Q: The target is a GFA family protein from an unclassified Ruegeria, possibly a single domain: MRGHCLCGKIRFEVDPPVLSCVTCHCDSCRRQCAAPMTTYFGVRDGHWRWTGEEPKHFNSSPGVERSFCAHCGTPMSFRSTAMSDVMHLYVATLDSPDTLEPTLHVAHEEKLKWLKLEDGLPTCIGPDYTKVHPLPDR

The starting design is a 77-residue minibinder: QSEIEKELREAVEIAKKVGDYEEALKYVYEYFMENRGMRTPVDVDEVMKDPEQREQMKRVLERFFRRYGIDVLEALQ

Predicted complex (target, then binder):
Amino acid sequence: MRGHCLCGKIRFEVDPPVLSCVTCHCDSCRRQCAAPMTTYFGVRDGHWRWTGEEPKHFNSSPGVERSFCAHCGTPMSFRSTAMSDVMHLYVATLDSPDTLEPTLHVAHEEKLKWLKLEDGLPTCIGPDYTKVHPLPDR
Amino acid sequence: QSEIEKELREAVEIAKKVGDYEEALKYVYEYFMENRGMRTPVDVDEVMKDPEQREQMKRVLERFFRRYGIDVLEALQ
């Protein structure tokens, strides 16, 4: 899989397997993406790479680092010390975003009340999808 | 929704009894990370010592509790 930011300066490649794909309703994801929710997927280190320019990074909360394109503002990734060898990339930045579907809503208690989704997917409390989809051994 | 607010208000009341402001803040942050966030691999004592990380923690707590009508930072003082 491949993806890029809005202006195309940041590019990435992902090699299977994808560990997870979830829609997150948490406040931090909504603010970073300026959206009512966002869908991201997890991939282990060694299975992803930047193939264009690299994003700018910032710490949004203790143990969480996020990235964005400094040229166009596109949110690109986040990492958490809770899953230190896993990169999370946003489905909306994929060249073919329809090829990867979420299987779970996380931080569902933070969902905006006016957002109505009828996809029949399971939900969980908090952003930690490993409670439902444990990470496989490396 | 009212069940979550009740749990959060109870956590604040427990935190106020743990010790001083910093001990109360640490209690609420640990409660949040364990129950409403990712299980934290961070050393909370190190977060409390780092001014930037402590401010980030306060902003996260403030935003989360406000959704349930609680001004957590004010309540702990």
């Amino acid at each position: 899989m491949r993806g890029h930011c809005l202006c195309g300066k940041i590019r990435f490649e992902v090699d299977p397997p994808v560990l997870s794909c979830v829609t997150c309703h948490c406040d931090s994801c909504r603010r970073q993406c300026a959206a009512p929710m966002t869908t991201y997927f997890g991939v282990r280190d060694g299975h992803w790479r930047w193939t264009g320019e690299e994003p700018k990074h910032f710490n949004s909360s203790p143990g969480v680092e996020r990235s964005f394109c400094a040229h166009c503002g596109t949110p690109m990734s986040f990492r958490s010390t809770a899953m230190s060898d896993v990169m999370h990339l946003y489905v909306a930045t994929l060249d073919s975003p329809d090829t990867l579907e979420p299987t779970l809503h996380v931080a569902h208690e933070e969902k905006l009340k006016w957002l109505k989704l009828e996809d029949g997917l399971p939900t969980c409390i908090g952003p930690d999808y490993t409670k439902v989809h444990p990470l496989p051994d490396r | 929704q009212s069940e979550i607010e009740k749990e959060l208000r109870e956590a604040v009341e427990i935190a106020k009894k743990v010790g001083d402001y910093e001990e109360a803040l640490k209690y609420v942050y640990e409660y949040f990370m364990e129950n409403r966030g990712m299980r934290t691999p961070v050393d909370v004592d190190e977060v409390m010592k780092d001014p930037e990380q402590r401010e980030q923690m306060k902003r996260v707590l403030e935003r989360f509790f406000r959704r349930y009508g609680i001004d957590v930072l004010e309540a702990l003082q």

How does it sit on the target?

A: It has no reliable placement, so no contacts can be assigned. Every structure and effect on binding here is a computed estimate, not a measurement.

Q: Binder Gln1, at the chain's start, and Arg67, in helix 4, have no known partners. Do Q1Y and R67M make a better predicted binder?

A: No, a worse one. The placement remains uncertain, so contacts cannot explain why. The starting design stays.

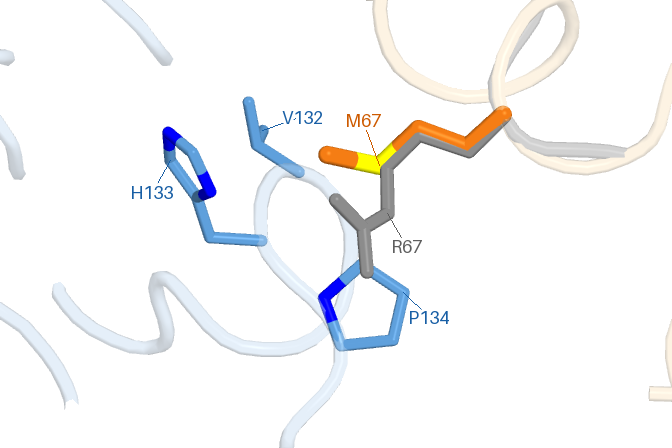
R67M near target Val132, His133 and Pro134, with the old binder laid onto the new pose; old side chains are gray, new ones orange and target residues blue. The close-ups each come from a single predicted structure, whose polar contacts are dashed; some don't hold up in repeat predictions, and the text doesn't count them.

Q: Assume Q1N and Y29R, in helix 2, are introduced, again where no contacts are known. Is binding predicted to drop?

A: Yes, it is predicted to drop. There is still no dependable pose to interpret, and neither substitution is kept.

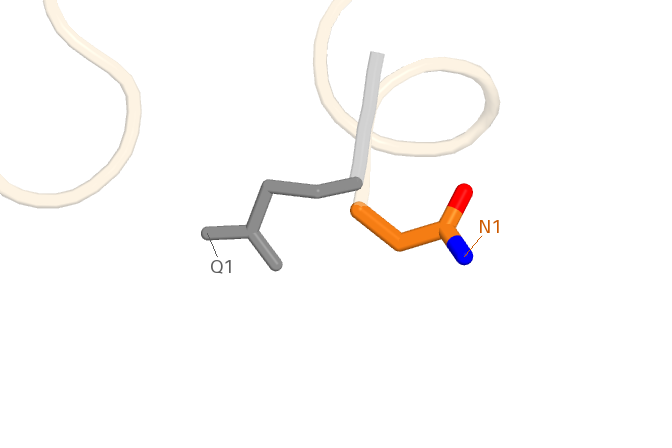
Q1N, with the old binder laid onto the new pose and no target residue close enough to draw.

Q: Binder Met38, in a loop, and Phe64, in helix 4, also lack assigned contacts. Do M38E and F64K give the target a stronger predicted partner?

A: Yes, a stronger one, and both carry forward. A defined pose appears: Glu38 hydrogen-bonds to target Ser28, while Lys64 rests against target Asp27 and forms a salt bridge with Glu110. A positive charge plausibly suits that acidic pair, though the two substitutions share the credit.

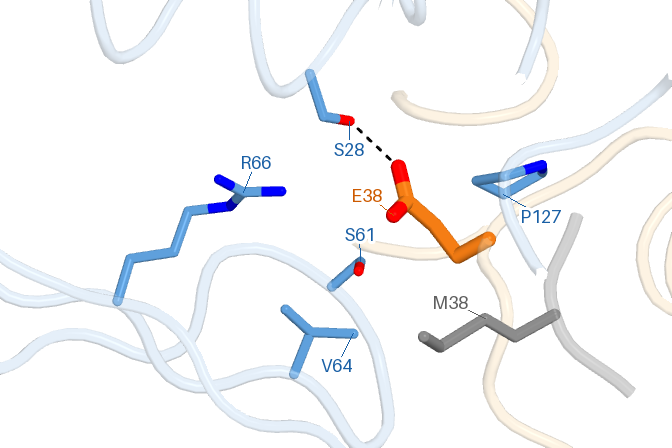
M38E near target Ser28, Ser61 and Arg66, with the old binder laid onto the new pose.

Q: Binder Arg67 now lies against target Glu110 and hydrogen-bonds to the backbone of Glu110 and Lys111, close to the like-charged Arg30. Should R67Y count as a predicted gain of binding?

A: No, as a loss, and it is dropped. The pose becomes uncertain. Perhaps the bulky, rigid ring fits poorly where a flexible chain lay.

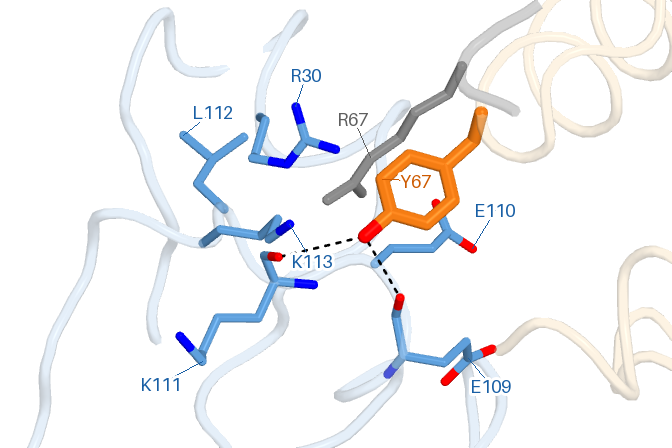
R67Y beside target Arg30, Glu110 and Lys111.

Q: Binder Arg36, in helix 2, grazes target Glu109, Glu110 and Ile125, and Glu38 bonds to target Ser28. Would R36E with E38S be a predicted step backward?

A: Yes, modelled binding worsens and the placement is lost, so both are dropped. Glu36 may be repelled by the target's glutamates, or Ser38 may be too short to reach a partner.

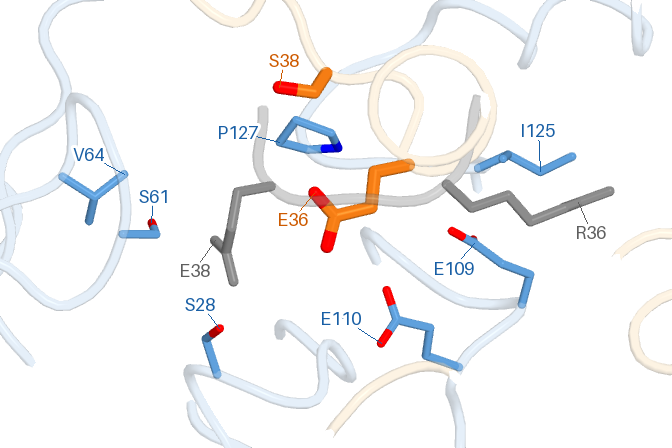
R36E and E38S near target Ser28, Glu109, Glu110 and Ile125.

Q: Binder Lys64 touches target Asp27 and pairs with Glu110. Would K64N be a stronger or a weaker candidate?

A: Much weaker, by prediction, with no reliable pose. Asparagine is shorter and neutral, which suggests that lysine's reach and charge anchor this spot. Lys64 stays.

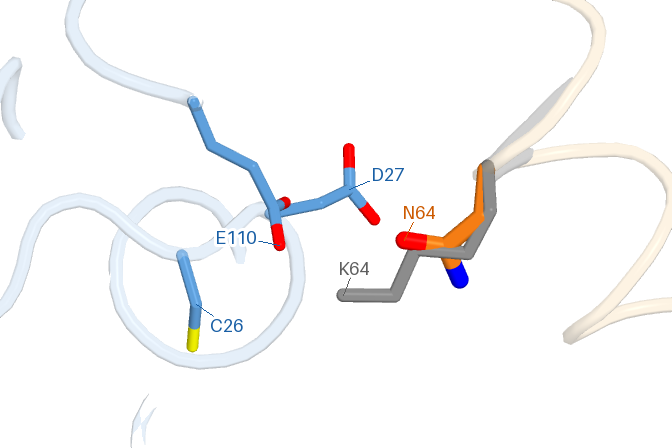
K64N near target Cys26, Asp27 and Glu110, with the variant laid onto the earlier pose.

Q: Binder Arg63, in helix 4, forms a salt bridge with target Asp27 and leans on Arg31 despite their like charges. Does R63G make a better predicted binder?

A: No, a far worse one, without a settled pose. Glycine removes the salt bridge and may loosen the helix, probably outweighing any relief from repulsion. Arg63 stays.

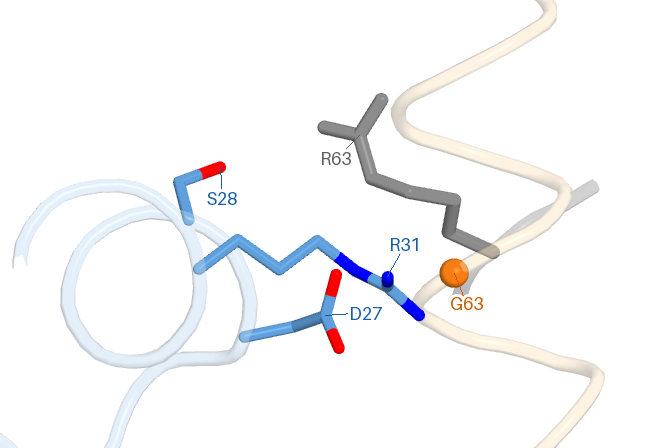
R63G beside target Asp27, Ser28 and Arg31.

Q: Binder Gln56, in helix 4, hydrogen-bonds to the backbone of target Asn59 and touches Ser61 and Pro62. With Q56L, is binding predicted to drop?

A: No, it is predicted to rise, and Leu56 joins the best design so far. It nestles against all three residues, while binder Gln53 gains a hydrogen bond to Asn59. This strand and its proline seem to welcome a nonpolar side chain, with a neighbor supplying the polar bond.

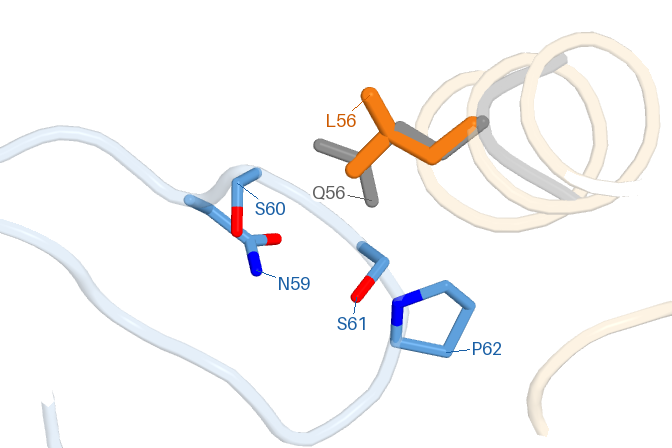
Q56L against target Asn59, Ser61 and Pro62.

Q: Binder Arg39, in a loop, brushes target Pro127, and Lys64 pairs with target Glu110. Do R39F and K64D give a stronger predicted partner?

A: No, a weaker one, and neither is kept. Phe39 touches target Asp128 and its backbone bonds to Ser80, and binder Glu38 gains a salt bridge with target Arg66. But Asp64 faces the like-charged target Asp27, and binder Arg67 loses its hydrogen bonds to the target backbone. The charge reversal is a likely culprit, though it is not isolated.

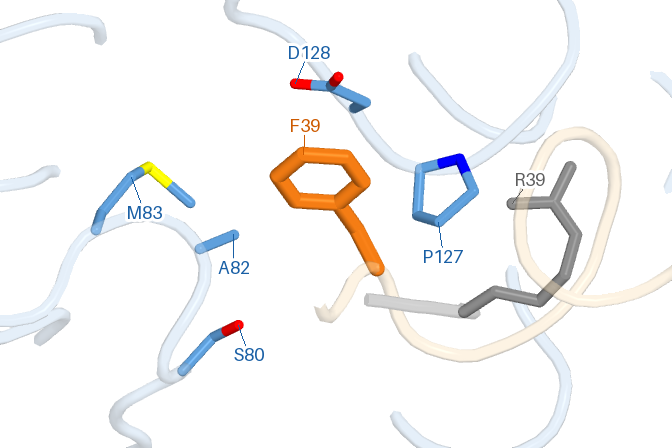
R39F near target Ser80, Pro127 and Asp128.

Q: Binder Pro41, in a loop, touches target Ala82 and bonds through its backbone to Thr81. Leu56 covers target Asn59, Ser61 and Pro62. Should P41E with L56R count as a predicted gain?

A: No, as a large loss, and both are dropped. No dependable pose remains. Removing proline may slacken the loop, and arginine may suit leucine's uncharged patch poorly.

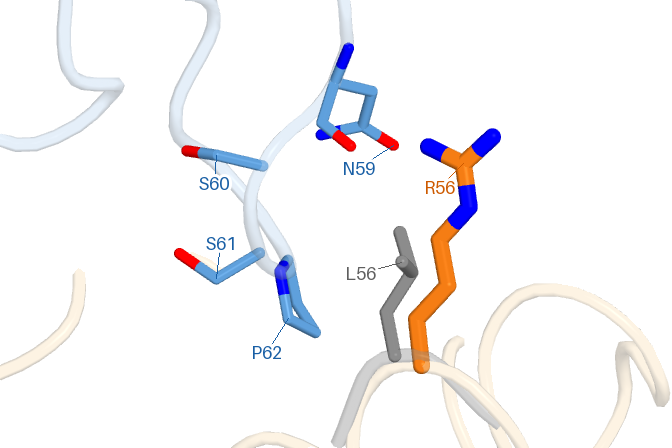
L56R near target Asn59, Ser61 and Pro62, with the variant laid onto the earlier pose.

Q: In the binder's loop, Glu38 now only skims target Pro127, and Val42 rests on target Pro62. Would E38K with V42A be a predicted step backward?

A: Yes, modelled binding worsens, so neither stays. Lys38 lies against Pro127, Ala42 still reaches Pro62, and binder Arg39 gains a salt bridge with target Asp128. These contacts do not explain the decline.

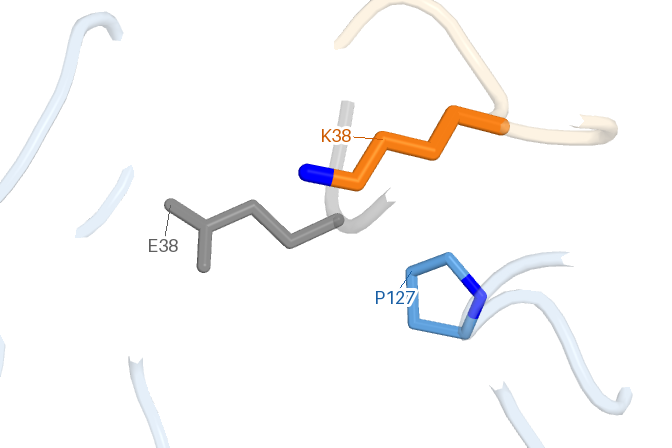
E38K beside target Pro127, with the old binder laid onto the new pose.

Q: Binder Tyr29 lightly touches target Pro62, and Arg36 grazes target Glu109 and Ile125. Would Y29T with R36T be stronger or weaker?

A: Far weaker, by prediction, and both are dropped. Thr29 has no steady partner and Thr36 only brushes Glu109. So little contact is lost that the cause may lie within the binder, since threonine is a poor helix former.

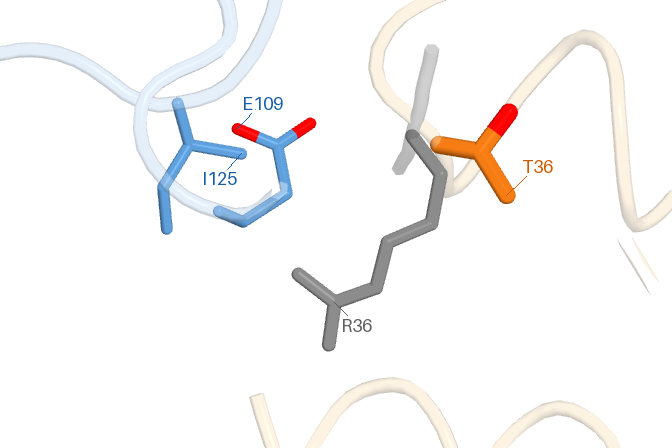
R36T near target Glu109 and Ile125.

Q: Binder Ile4, in helix 1, just reaches target Glu109. Arg36 grazes Glu109 and Ile125, and Arg67 still bonds to the backbone of target Glu110 and Lys111, near Arg30. Do I4V, R36Y and R67L make a better predicted binder?

A: Yes, they do, and all three carry forward. Val4 settles against Glu109, Tyr36 against Glu109 and Ile125, and Leu67 against Glu110. Binder Tyr68 gains a hydrogen bond to the backbone of Glu109. Closer packing and less repulsion from Arg30 may outweigh arginine's lost bonds, but no single substitution can take the credit.

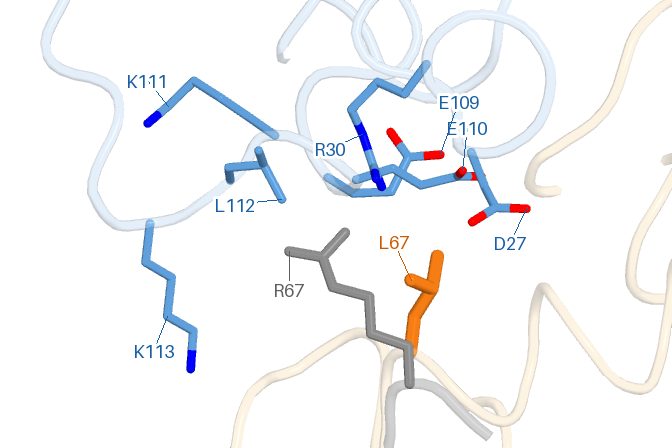
R67L near target Arg30, Glu109, Glu110 and Lys111.

Q: Binder Arg39 now hydrogen-bonds to the backbone of target Ala82, and touches Asp128 while bonding to it through its own backbone. Leu56 covers target Asn59, Ser61 and Pro62, and Arg63 engages target Asp27, Ser28 and Arg31. With R39L, L56S and R63Y, is binding predicted to drop?

A: Yes, sharply, and none is kept. The pose becomes unreliable, probably because several anchors are disturbed at once.

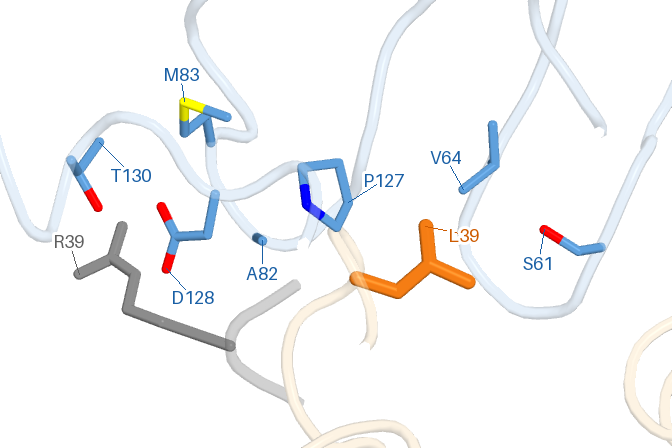
R39L near target Ala82, Pro127 and Asp128, with the variant laid onto the earlier pose.

Q: Binder Tyr21, in helix 2, has no steady target contact. Does Y21F give a stronger predicted partner than the best design so far?

A: No, an equivalent one, and it is not adopted. Phe21 also stays off the target, although binder Thr40 now touches target Val64. The hydroxyl seems to matter little.

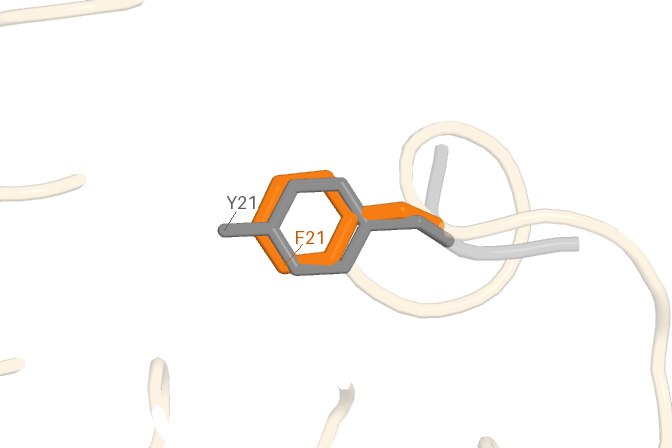
Y21F, with no target residue close enough to draw.

Q: Binder Arg39 holds target Ala82 and Asp128, while Val42 rests on target Pro62 and Met57, in helix 4, brushes it. Should R39H, V42Q and M57F count as a predicted gain?

A: No, as a loss, and all are dropped. Phe57 sits against Pro62, but His39 only skims Ala82 and Asp128, and Gln42 only skims target Pro62, Gly63 and Thr81. Binder Pro41 also stops resting on Thr81. The loop's looser hold may be responsible.

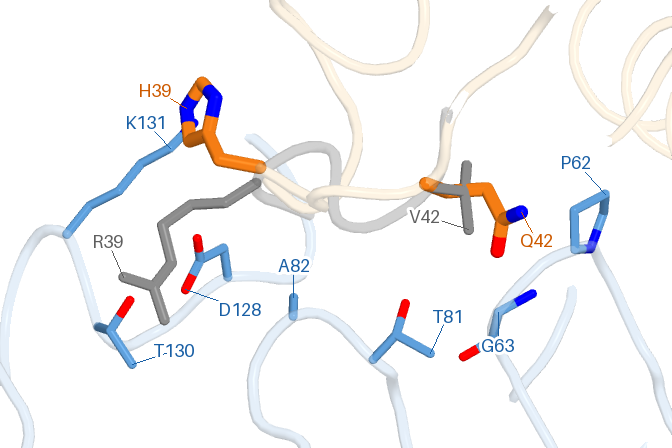
R39H and V42Q near target Pro62, Thr81, Ala82 and Asp128.

Q: Would R39V alone, at that same contact with target Ala82 and Asp128, be a predicted step backward?

A: Yes, modelled binding worsens, so Arg39 stays. Val39 makes no steady contact. Arginine's length and hydrogen bonding probably help here, which fits the declines in every design that replaces it.

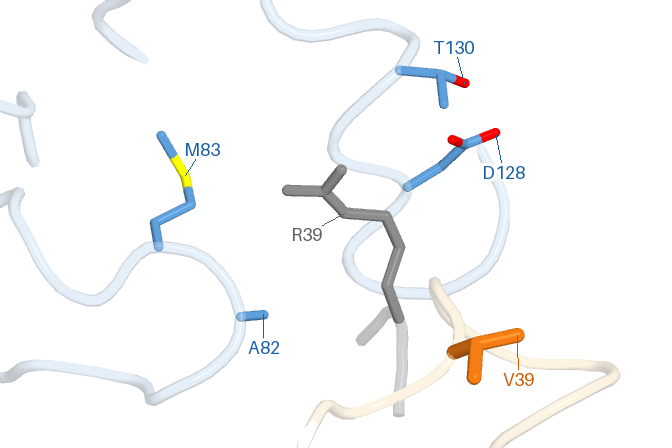
R39V near target Ala82 and Asp128.

Q: Binder Phe32, in helix 2, just reaches target Glu110. Would F32L be stronger or weaker?

A: Neither; it is predicted to be equivalent and is not adopted. Leu32 has no steady partner, while binder Arg39, Thr40 and Arg63 gain contact with target Pro127, Val64 and Asp27, respectively. The ring's light touch appears dispensable.

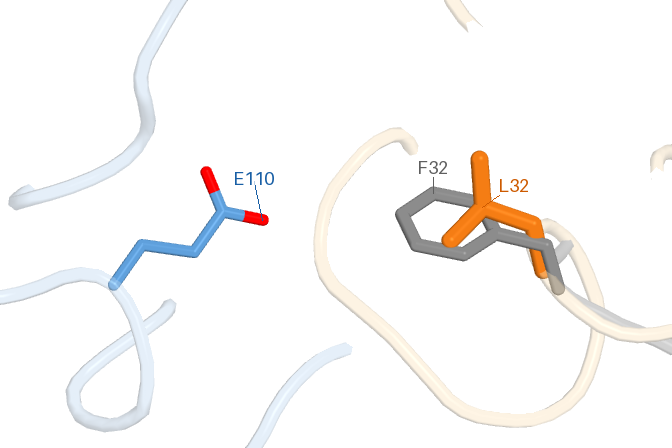
F32L near target Glu110.

Q: Binder Val42 rests on target Pro62, and Val60, in helix 4, on target Ser61. Do V42A and V60E make a better predicted binder?

A: Yes, they do, and both are kept. Ala42 leaves the target, Glu60 stays against Ser61, and binder Met57 closes onto Pro62. Binder Pro41 loses its packing with target Thr81 and Ala82, and Arg63 its bond to target Ser28. The contacts do not clearly explain the gain. Glutamate may suit the helix and its polar surroundings better than valine, but V42A fares worse alongside E38K, so context may matter.

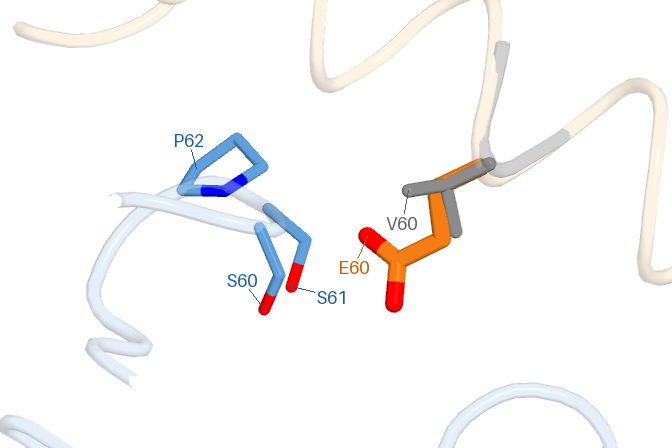
V60E beside target Ser60, Ser61 and Pro62.

Q: Which design is best overall?

A: That one, carrying I4V, R36Y, M38E, V42A, Q56L, V60E, F64K and R67L. It is predicted to bind far better than the start, with a confidently modelled interface.

Its sequence is: QSEVEKELREAVEIAKKVGDYEEALKYVYEYFMENYGERTPADVDEVMKDPEQRELMKRELERKFRLYGIDVLEALQ

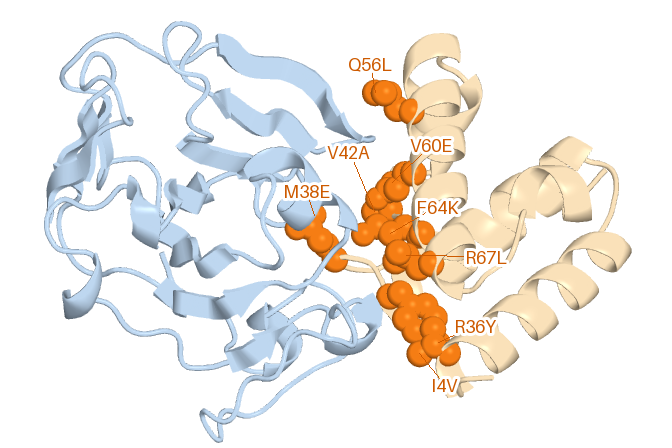
The whole final complex, with the target pale blue, the binder pale orange and side chains that differ from the start as orange spheres.

Q: What does this target want from a binder?

A: The predictions favor helix 4 as the main contact surface, with long, positive side chains at binder positions 63 and 64. Arg63 pairs with target Asp27, and Lys64 with target Glu110. They also favor nonpolar Leu56 over target Asn59, Ser61 and Pro62, supported by binder Gln53 bonding to Asn59, Glu60 against Ser61, and Val47 and Met57 against Pro62.

Around target Glu109, Glu110 and Ile125, they favor the combined packing of binder Val4, Tyr36 and Leu67, with Tyr68 bonding to the target backbone. In the loop, binder Glu38 ends up hydrogen-bonded to target Ser80 and touching Ala82 and Pro127. Arg39 seems worth keeping, although it is not among the final design's main contacts.

The predictions argue against glycine at binder position 63, asparagine at 64, valine at 39 and tyrosine at 67. With less certainty, because other substitutions accompany them, they also disfavor an acid at 36 or 64, threonine at 29 or 36, and arginine or serine at 56.